Designing a nanobody against tropinone reductase I

The target is tropinone reductase I from a flowering plant of the Pentapetalae, and the sequence used here may cover just one domain. The binding site spans strands and neighbouring helices, with hydrophobic side chains bordered by charged ones.

Target sequence: MAQEGNGNSSRCSSHNGDNGNRWSLQGMTALVTGGTKGIGHAVVEELARLGATVYTCSRNEAEINECLKDWKSKGFRVAGSACDVSSKSEREKLMFAVSSVFHGKLNILVSLTRP

Starting nanobody (VHH, 120 residues): QVQLQESGGGLVQPGGSLRLSCAASGSISNILISGWYRQTPGNQRELVATINAFGNTKYADSLKGRFTISRENAENTVYLQMNSLKPEDTAIYYCKYVIILRRVNPYYYWGQGTQVTVSS

Predicted starting complex, target first:
């Protein structure tokens, strides 16, 4: 990593500091469609690990509920619902729910094609 | 079926405090956001404060610093602590919950309202 002189990029702090020298998504909101399997699941966890709050969905209601339980037990800030993103009606309701939970602010959208 | 039970309103002198509560009961699964709105005669309901599923809060700018919203997760209850009350805070206060009951369908629930009167 290139060295940033003392006070240039951040008044660089200890390894636990987050004064601009570390990737952080603290305060960011994200929607990840298809977040219960494969790449989607990894994306949800990585965004949450970096400090984002994440809303996700899957067609399979039992699967999304199980993932939400697991994520809660890990301390990740993830919410979600069952949603068939190939359905226009369900996509509209999903965006309404996302807007409600995020107070109208969505920063990150990861749309993984999975009807 | 979700029922909301509001309490804590009443008459108070300027500078005083009140704590409103709103308990949600019934078929409750996924509460996305809850909060408080208020309404004076002849006006639309206006936002007071909200708290989302993650604990993040939002306040009307004019009320910042005087009101605090909080939530008791075990009882699905949201509270509004109102300090330094002014006559212009006189209004009917309504709680609102946005809940997912099935799949992705959001449902909106409003309390019946509780009167707060600040009078010198």
């Amino acid at each position: 990593m290139a060295q940033e002189g003392n006070g240039n990029s951040s008044r660089c702090s200890s390894h636990n500091g987050d004064n601009g020298n570390r990737w952080s998504l603290q305060g960011m909101t994200a929607l990840v469609t298809g977040g219960t399997k494969g790449i989607g699941h990894a994306v949800v966890e990585e965004l949450a690990r970096l400090g984002a709050t994440v809303y996700t969905c899957s067609r399979n209601e039992a699967e999304i509920n199980e993932c939400l339980k697991d994520w809660k037990s890990k301390g990740f800030r993830v919410a979600g619902s069952a949603c068939d993103v190939s359905s226009k009606s369900e996509r509209e309701k999903l965006m309404f729910a996302v807007s409600s939970v995020f107070h109208g602010k969505l920063n990150i959208l990861v749309s993984l094609t999975r009807p | 079926q979700v029922q909301l039970q509001e309490s804590g309103g009443g008459l108070v002198q300027p500078g005083g405090s009140l704590r409103l509560s709103c308990a949600a009961s019934g078929s409750i699964s996924n509460i996305l956001i809850s909060g408080w709105y208020r309404q004076t005669p002849g006006n639309q309901r206006e936002l007071v404060a909200t708290i989302n599923a993650f604990g993040n809060t939002k306040y009307a700018d004019s009320l910042k610093g005087r009101f605090t919203i909080s939530r008791e997760n075990a009882e699905n209850t949201v509270y509004l602590q109102m300090n330094s009350l002014k006559p212009e805070d006189t209004a009917i206060y309504y709680c609102k919950y946005v809940i997912i009951l099935r799949r992705v369908n959001p449902y909106y629930y409003w309390g019946q309202g509780t009167q707060v009167t600040v009078s010198s």

All structures and binding outcomes here are computed predictions, with no affinity measurements behind them. Residues are numbered sequentially along each chain, not by an antibody scheme. The binder meets the target through its loops CDR1, CDR2 and CDR3. In each round, a script makes one or more changes to the baseline, the best design so far.

Round 1. Q: The binder's Y108, in CDR3, rests against target F96. What does Y108A do?
A: Predicted binding is improved, and Y108A enters the baseline. Alanine keeps no steady contact with the target, so the ring seems dispensable. The contacts do not explain why removing it helps.

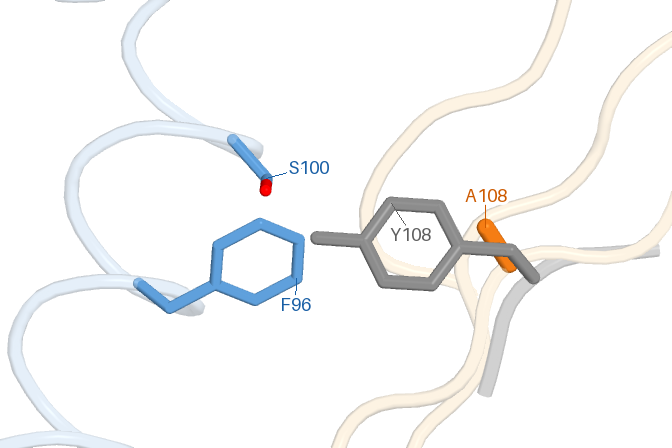
Y108A near target F96 and S100, with the old side chain gray, the new one orange and target residues blue. Throughout, dashed lines are the polar contacts of just the one model drawn; the text counts only contacts that most of the models share.

Round 2. Q: In CDR2, N52 hydrogen-bonds to the backbone of target V101 and lies against V101 and H103. How does N52V fare?
A: Predicted binding is much weaker, and the baseline stands. Valine touches the same residues but cannot make the hydrogen bond, while binder I33 and K58 lose contact with target H103. That bond probably helps position the loop.

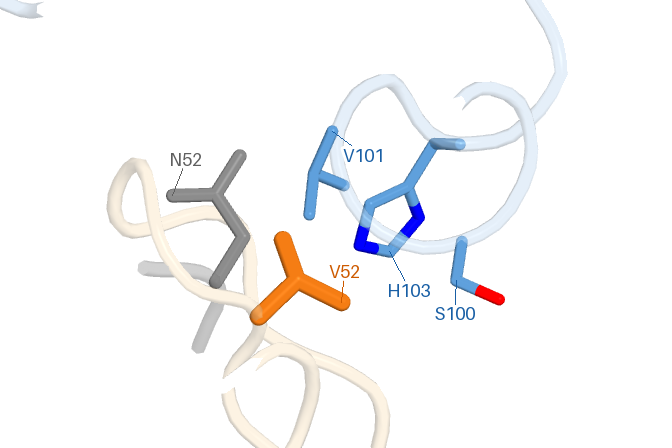
N52V beside target S100, V101 and H103.

Round 3. Q: V98 in CDR3 only grazes target F96 and S100. What happens with V98A?
A: The modelled interface deteriorates sharply, so valine stays. The variant has no reliable placement on the target. Despite its light contact, valine may supply bulk that supports the base of CDR3.

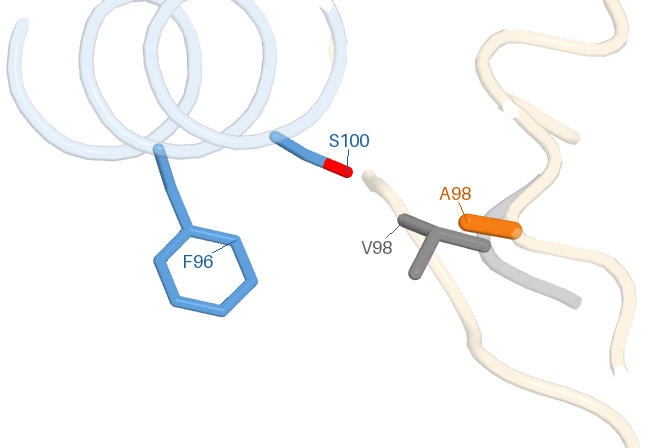
V98A with target F96 and S100.

Round 4. Q: The binder's P106 sits against K93 and F96 on a target helix. What is the effect of P106V?
A: Predicted binding is greatly reduced, and the change is dropped. No dependable bound arrangement emerges, so contacts cannot supply a reason. Proline restricts the backbone, which may matter in this particular version of CDR3.

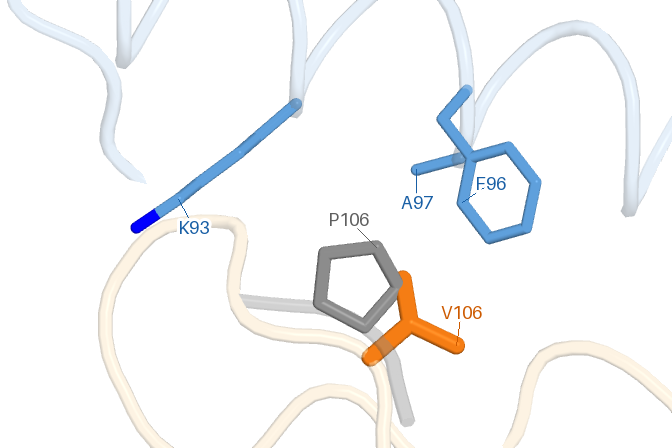
P106V next to target K93, F96 and A97.

Round 5. Q: N56 in CDR2 forms a hydrogen bond with target R77. What comes of N56D?
A: Predicted binding is stronger, and D56 is carried forward. The hydrogen bond becomes a salt bridge, although binder F54 loses touch with target F102. Aspartate has nearly the shape of asparagine, so the gain likely comes from placing a negative charge beside the positive arginine.

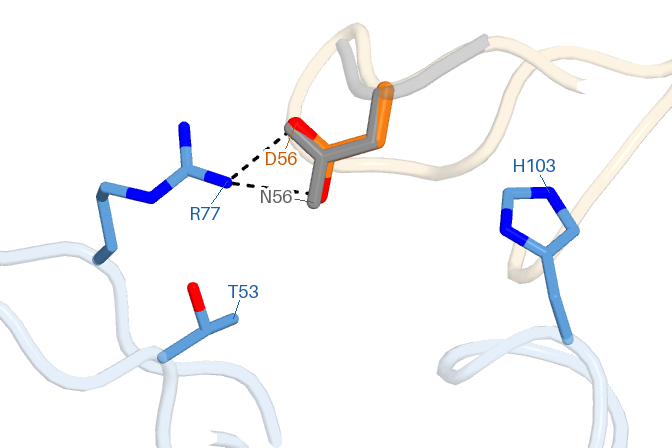
N56D with target T53, R77 and H103.

Round 6. Q: N105 in CDR3 leans on target K93 and hydrogen-bonds to it. How does N105D compare?
A: Predicted binding is essentially unchanged, and the baseline keeps N105. Aspartate stays against K93 and forms a salt bridge. The added attraction may be offset by the cost of drawing charged groups out of water.

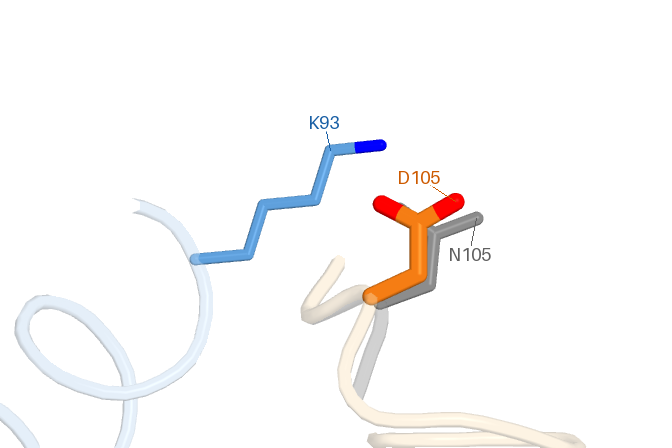
N105D beside target K93.

Round 7. Q: In CDR1, N30 hydrogen-bonds to the backbone of target G80. What does N30K do?
A: The modelled interface improves, and K30 joins the baseline. Lysine gives up the backbone bond, lies along G80 and hydrogen-bonds to target N65. Its length plausibly lets it cover the strand while its tip reaches the neighbouring helix.

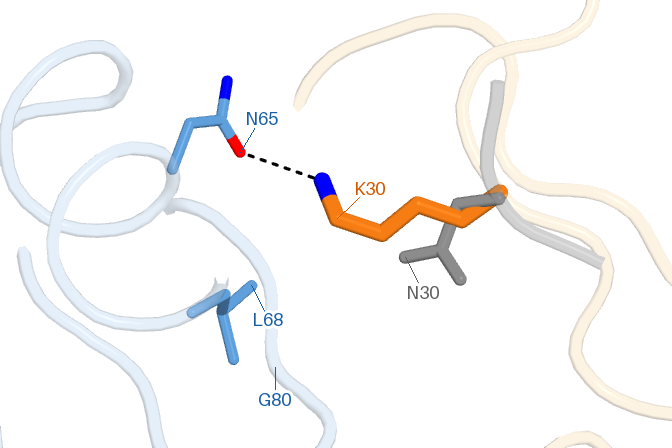
N30K among target N65, L68 and G80.

Round 8. Q: A53 in CDR2 makes only glancing contact with target V101. What follows from A53V?
A: Predicted binding stays about the same, so alanine remains. Valine brushes target A79 and V101, and binder L32 gains contact with V101. However, binder N52 no longer nestles against V101 and H103, and binder V104 leaves target S81. These shifts may cancel out.

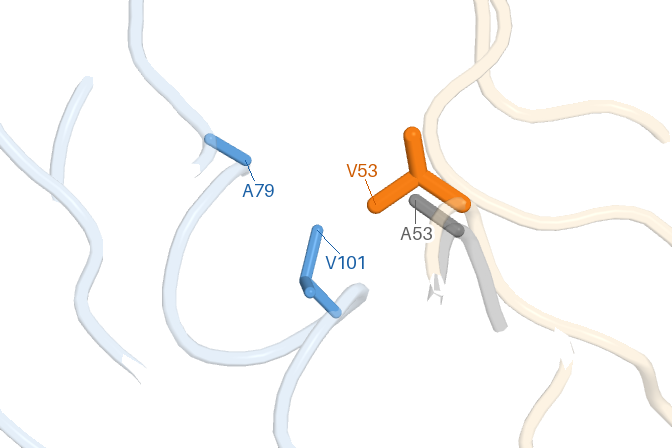
A53V near target A79 and V101.

Round 9. Q: Binder T57 has no steady target contact, and R102 just reaches target E61. Binder N105 hydrogen-bonds to target K93, while P106 rests on target K93, F96 and A97. What do T57E, R102G, N105D and P106V do together?
A: Predicted binding is improved, and all four changes are kept. E57 still has no steady partner, G102 skims E61, D105 forms a salt bridge with K93, and V106 retains proline's contacts. Elsewhere, binder L32 gains target Y55 and V101, and binder F54 gains target V54. Binder I33 and N52 lose packing against H103, and N52 also against V101. No single change can take the credit. P106V was strongly unfavorable alone and N105D neutral, so context appears to matter; perhaps glycine lets the loop accommodate valine.

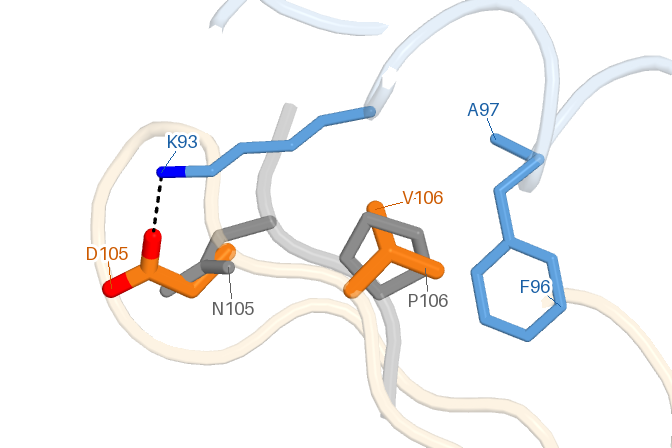
P106V and N105D with target K93, F96 and A97.

Round 10. Q: In CDR1, K30 hydrogen-bonds to target N65, and L32 contacts target Y55, A97 and V101. In CDR3, V104 touches target A82 and E90, and D105 pairs with target K93. How does the combination K30L, L32Y, V104W and D105Y fare?
A: Predicted binding is far weaker, and the set is discarded. The binder cannot be placed with confidence. Larger aromatic rings may crowd the interface, and two charged partners are removed, but the individual effects cannot be separated.

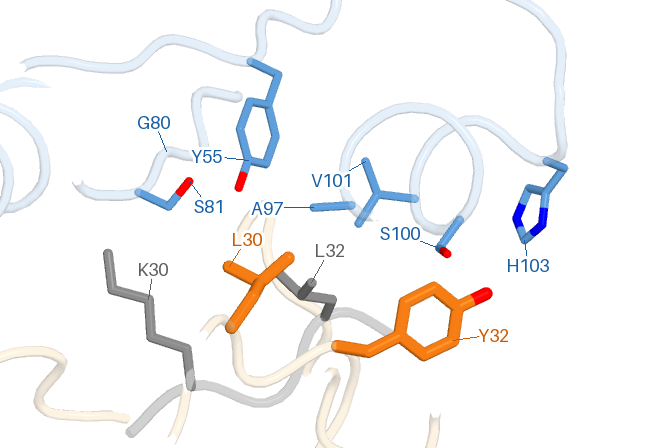
L32Y and K30L with target Y55, G80, S81, A97, S100, V101 and H103.

Round 11. Q: F54 in CDR2 is tucked among target T53, V54, R77, V78, A79, V101 and F102. What happens with F54Y?
A: The modelled interface deteriorates severely, and phenylalanine stays. No convincing complex is obtained. Tyrosine adds only a hydroxyl, which suggests that this largely hydrophobic pocket lacks either room or a hydrogen-bond partner for it.

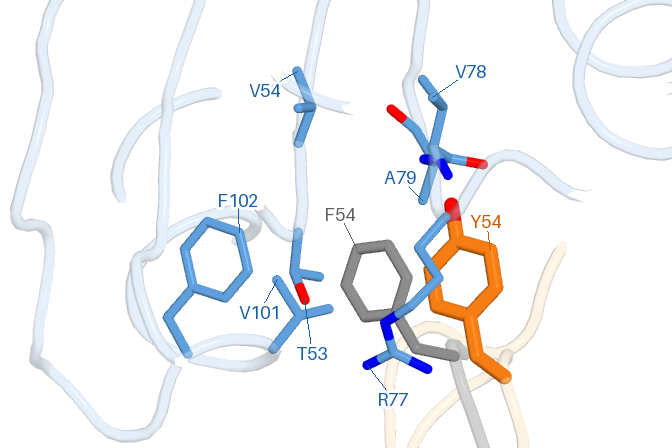
F54Y overlaid on the baseline's pose, among target T53, V54, R77, V78, A79, V101 and F102.

Round 12. Q: Binder K30 bonds to target N65, I33 touches target S100, and F54 occupies its pocket. Binder R103 forms a salt bridge with target E90, hydrogen-bonds to the R59 backbone and lies against E61 and A82. What is the result of K30H, I33Q, F54Y and R103Q?
A: Predicted binding is sharply reduced, and none is kept. The bound position is uncertain. F54Y could account for this by itself, given round 11, so little can be concluded about the other changes.

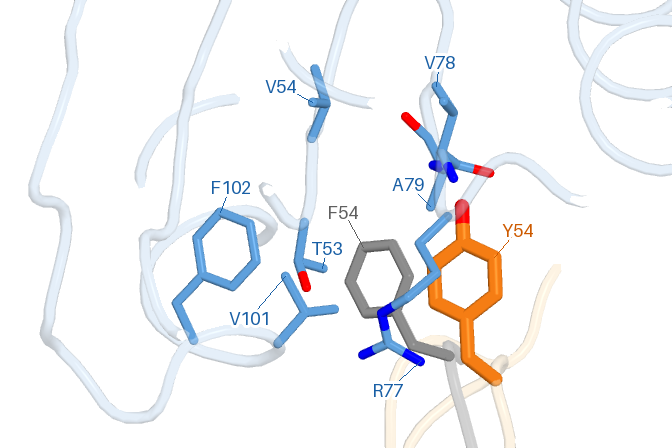
F54Y from this combination, overlaid on the baseline's pose near target T53, V54, R77, V78, A79, V101 and F102.

Round 13. Q: Binder I33 and T50 touch target S100 and H103, respectively. Binder N52 bonds to the target's V101 backbone, and R103 contacts target R59, E61, A82 and E90. What do I33S, T50Y, N52T and R103D bring?
A: Predicted binding is much weaker, leaving the baseline as it is. S33 scarcely reaches S100, and T52 touches V101 without the hydrogen bond. D103 loses the E90 salt bridge and puts a negative charge near the negative E61, while binder K58 leaves H103. New hydrogen bonds, from Y50 to H103 and from the F54 backbone to target R77, do not compensate. Charge repulsion and the missing N52 bond are likely contributors, though neither is isolated here.

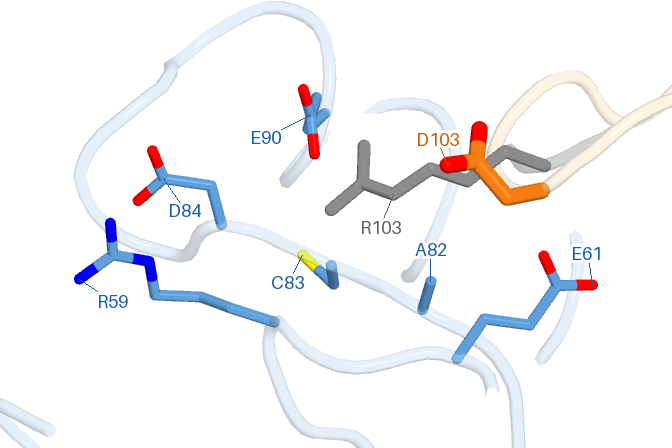
R103D with target R59, E61, A82, C83, D84 and E90.

Round 14. Q: G102 in CDR3 lightly brushes target E61. What does G102S do?
A: Predicted binding is effectively unchanged, and glycine is retained. Serine is just as peripheral. Binder I33 and N52 regain packing around target H103, while binder L32 and F54 give up some of theirs. Either small residue seems acceptable here.

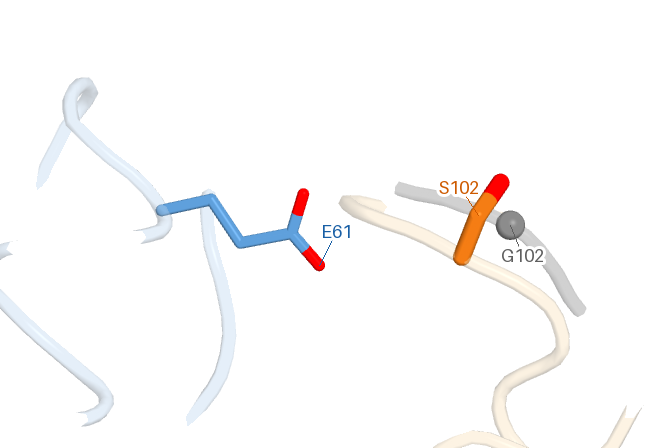
G102S beside target E61.

Round 15. Q: Y107 in CDR3 has marginal contact with target F96. How does Y107Q compare?
A: Predicted binding holds about level, so the change is not adopted. Glutamine grazes target K93 and F96, and the backbone of binder V106 gains a hydrogen bond to K93. The aromatic ring appears to contribute little.

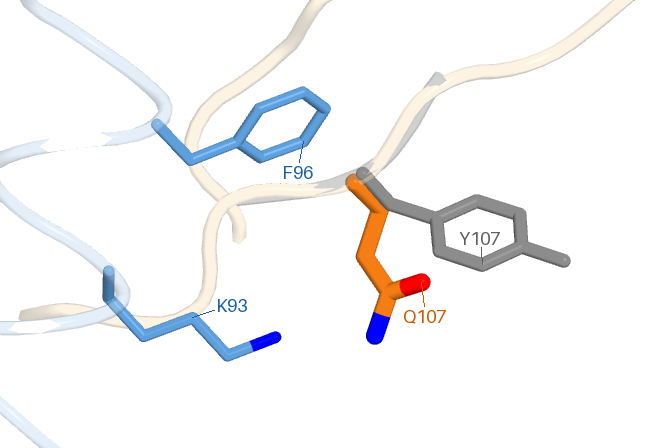
Y107Q near target K93 and F96.

Round 16. Q: In the current baseline, binder V98 sits against target F96 and S100. What is the effect of V98P?
A: The modelled interface deteriorates greatly, and valine remains. Proline hardly meets either residue. Binder F54 also loses target V54 and F102, and binder V106 loses target K93. Together with V98A, this suggests that a branched, strand-friendly side chain here supports the wider binding surface.

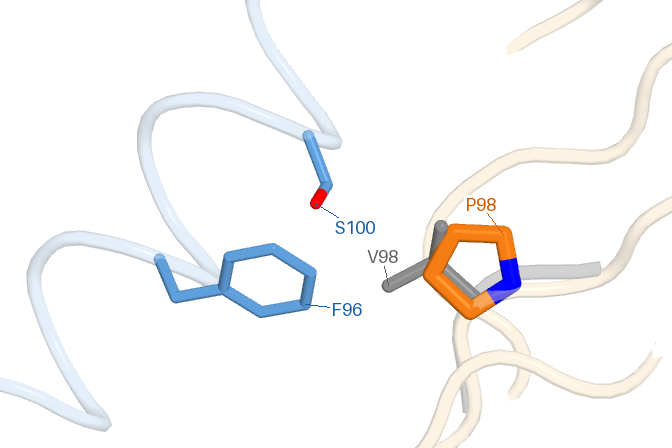
V98P with target F96 and S100.

Round 17. Q: The binder's A108 has no lasting contact with the target. What comes of A108E?
A: Predicted binding is about the same, and alanine stays. Glutamate reaches target F96, as the original tyrosine did. Touching F96 from this position seems to bring no net benefit.

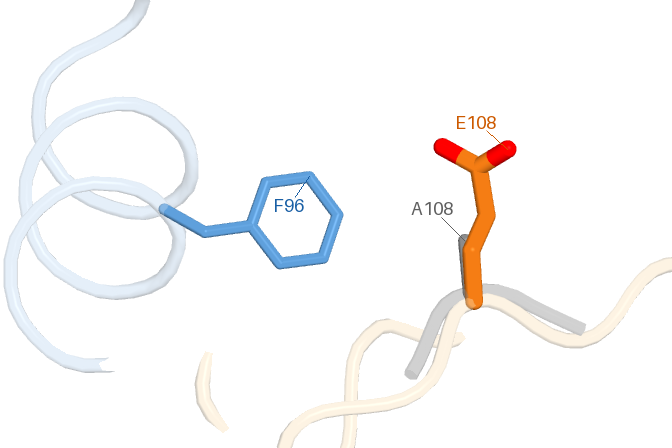
A108E beside target F96.

Round 18. Q: Binder A53 now just skims target A79. What happens with A53M?
A: Predicted binding is roughly unchanged, so the baseline stands. Methionine settles against target A79 and V101, and binder I33 and N52 gain contact with target H103. In exchange, binder K30, L32 and F54 lose target N65, Y55 and V54, respectively. As with valine, extra bulk seems to redistribute contacts without a net gain.

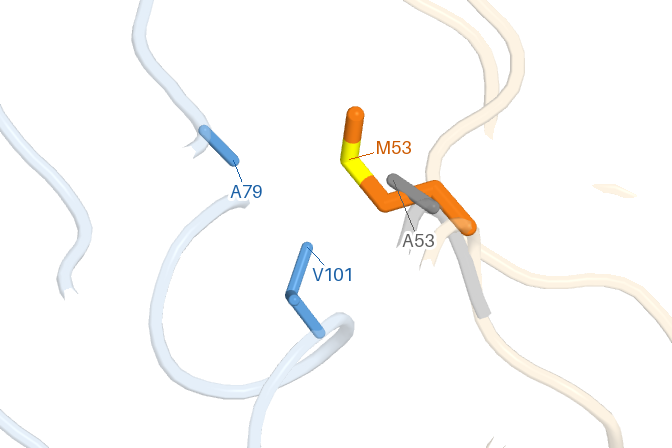
A53M near target A79 and V101.

The best design overall is the baseline set in round 9, carrying N30K, N56D, T57E, R102G, N105D, P106V and Y108A. Its predicted binding is far stronger than that of the starting nanobody, and its interface is modelled with confidence.

Final sequence: QVQLQESGGGLVQPGGSLRLSCAASGSISKILISGWYRQTPGNQRELVATINAFGDEKYADSLKGRFTISRENAENTVYLQMNSLKPEDTAIYYCKYVIILGRVDVYAYWGQGTQVTVSS

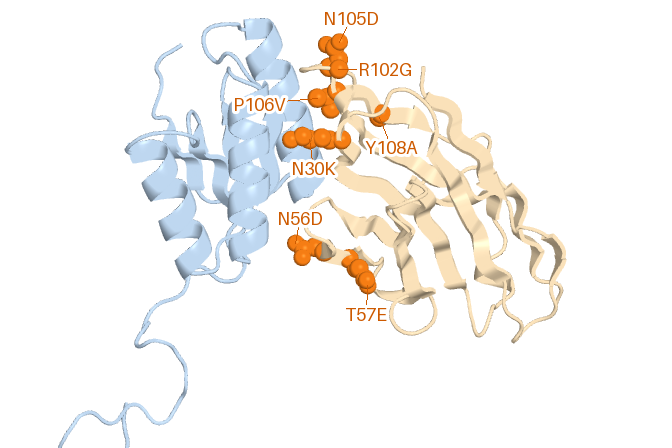
The final complex, with the target pale blue, the binder pale orange and side chains that differ from the start shown as orange spheres.

What does this target want from a binder? The predictions favor a closely fitted hydrophobic centre. Binder F54 fills the pocket around target A79, V101 and F102, while binder L32 covers target Y55, A97 and V101. Binder V98 and V106 rest on the helix bearing target F96, although valine at 106 is favored only in the company of other changes. Beside this centre, asparagine at binder position 52 supplies a hydrogen bond to the target backbone.

Around the rim, the predictions favor complementary polar groups: aspartate at binder position 56 for target R77, and lysine at 30 for target N65. Binder R103 pairs with target E90 and binder D105 with target K93, though R103 is never changed alone and D105 brings no gain alone. Alanine suffices at binder positions 53 and 108, and positions 102 and 107 tolerate the alternatives tried.

The predictions disfavor tyrosine at binder position 54, alanine or proline at 98, and replacements at 52 that lose its hydrogen bond. On the less direct evidence of combined changes, they also argue against a negative charge at 103 and against loading positions 32, 104 and 105 with large aromatic rings all at once.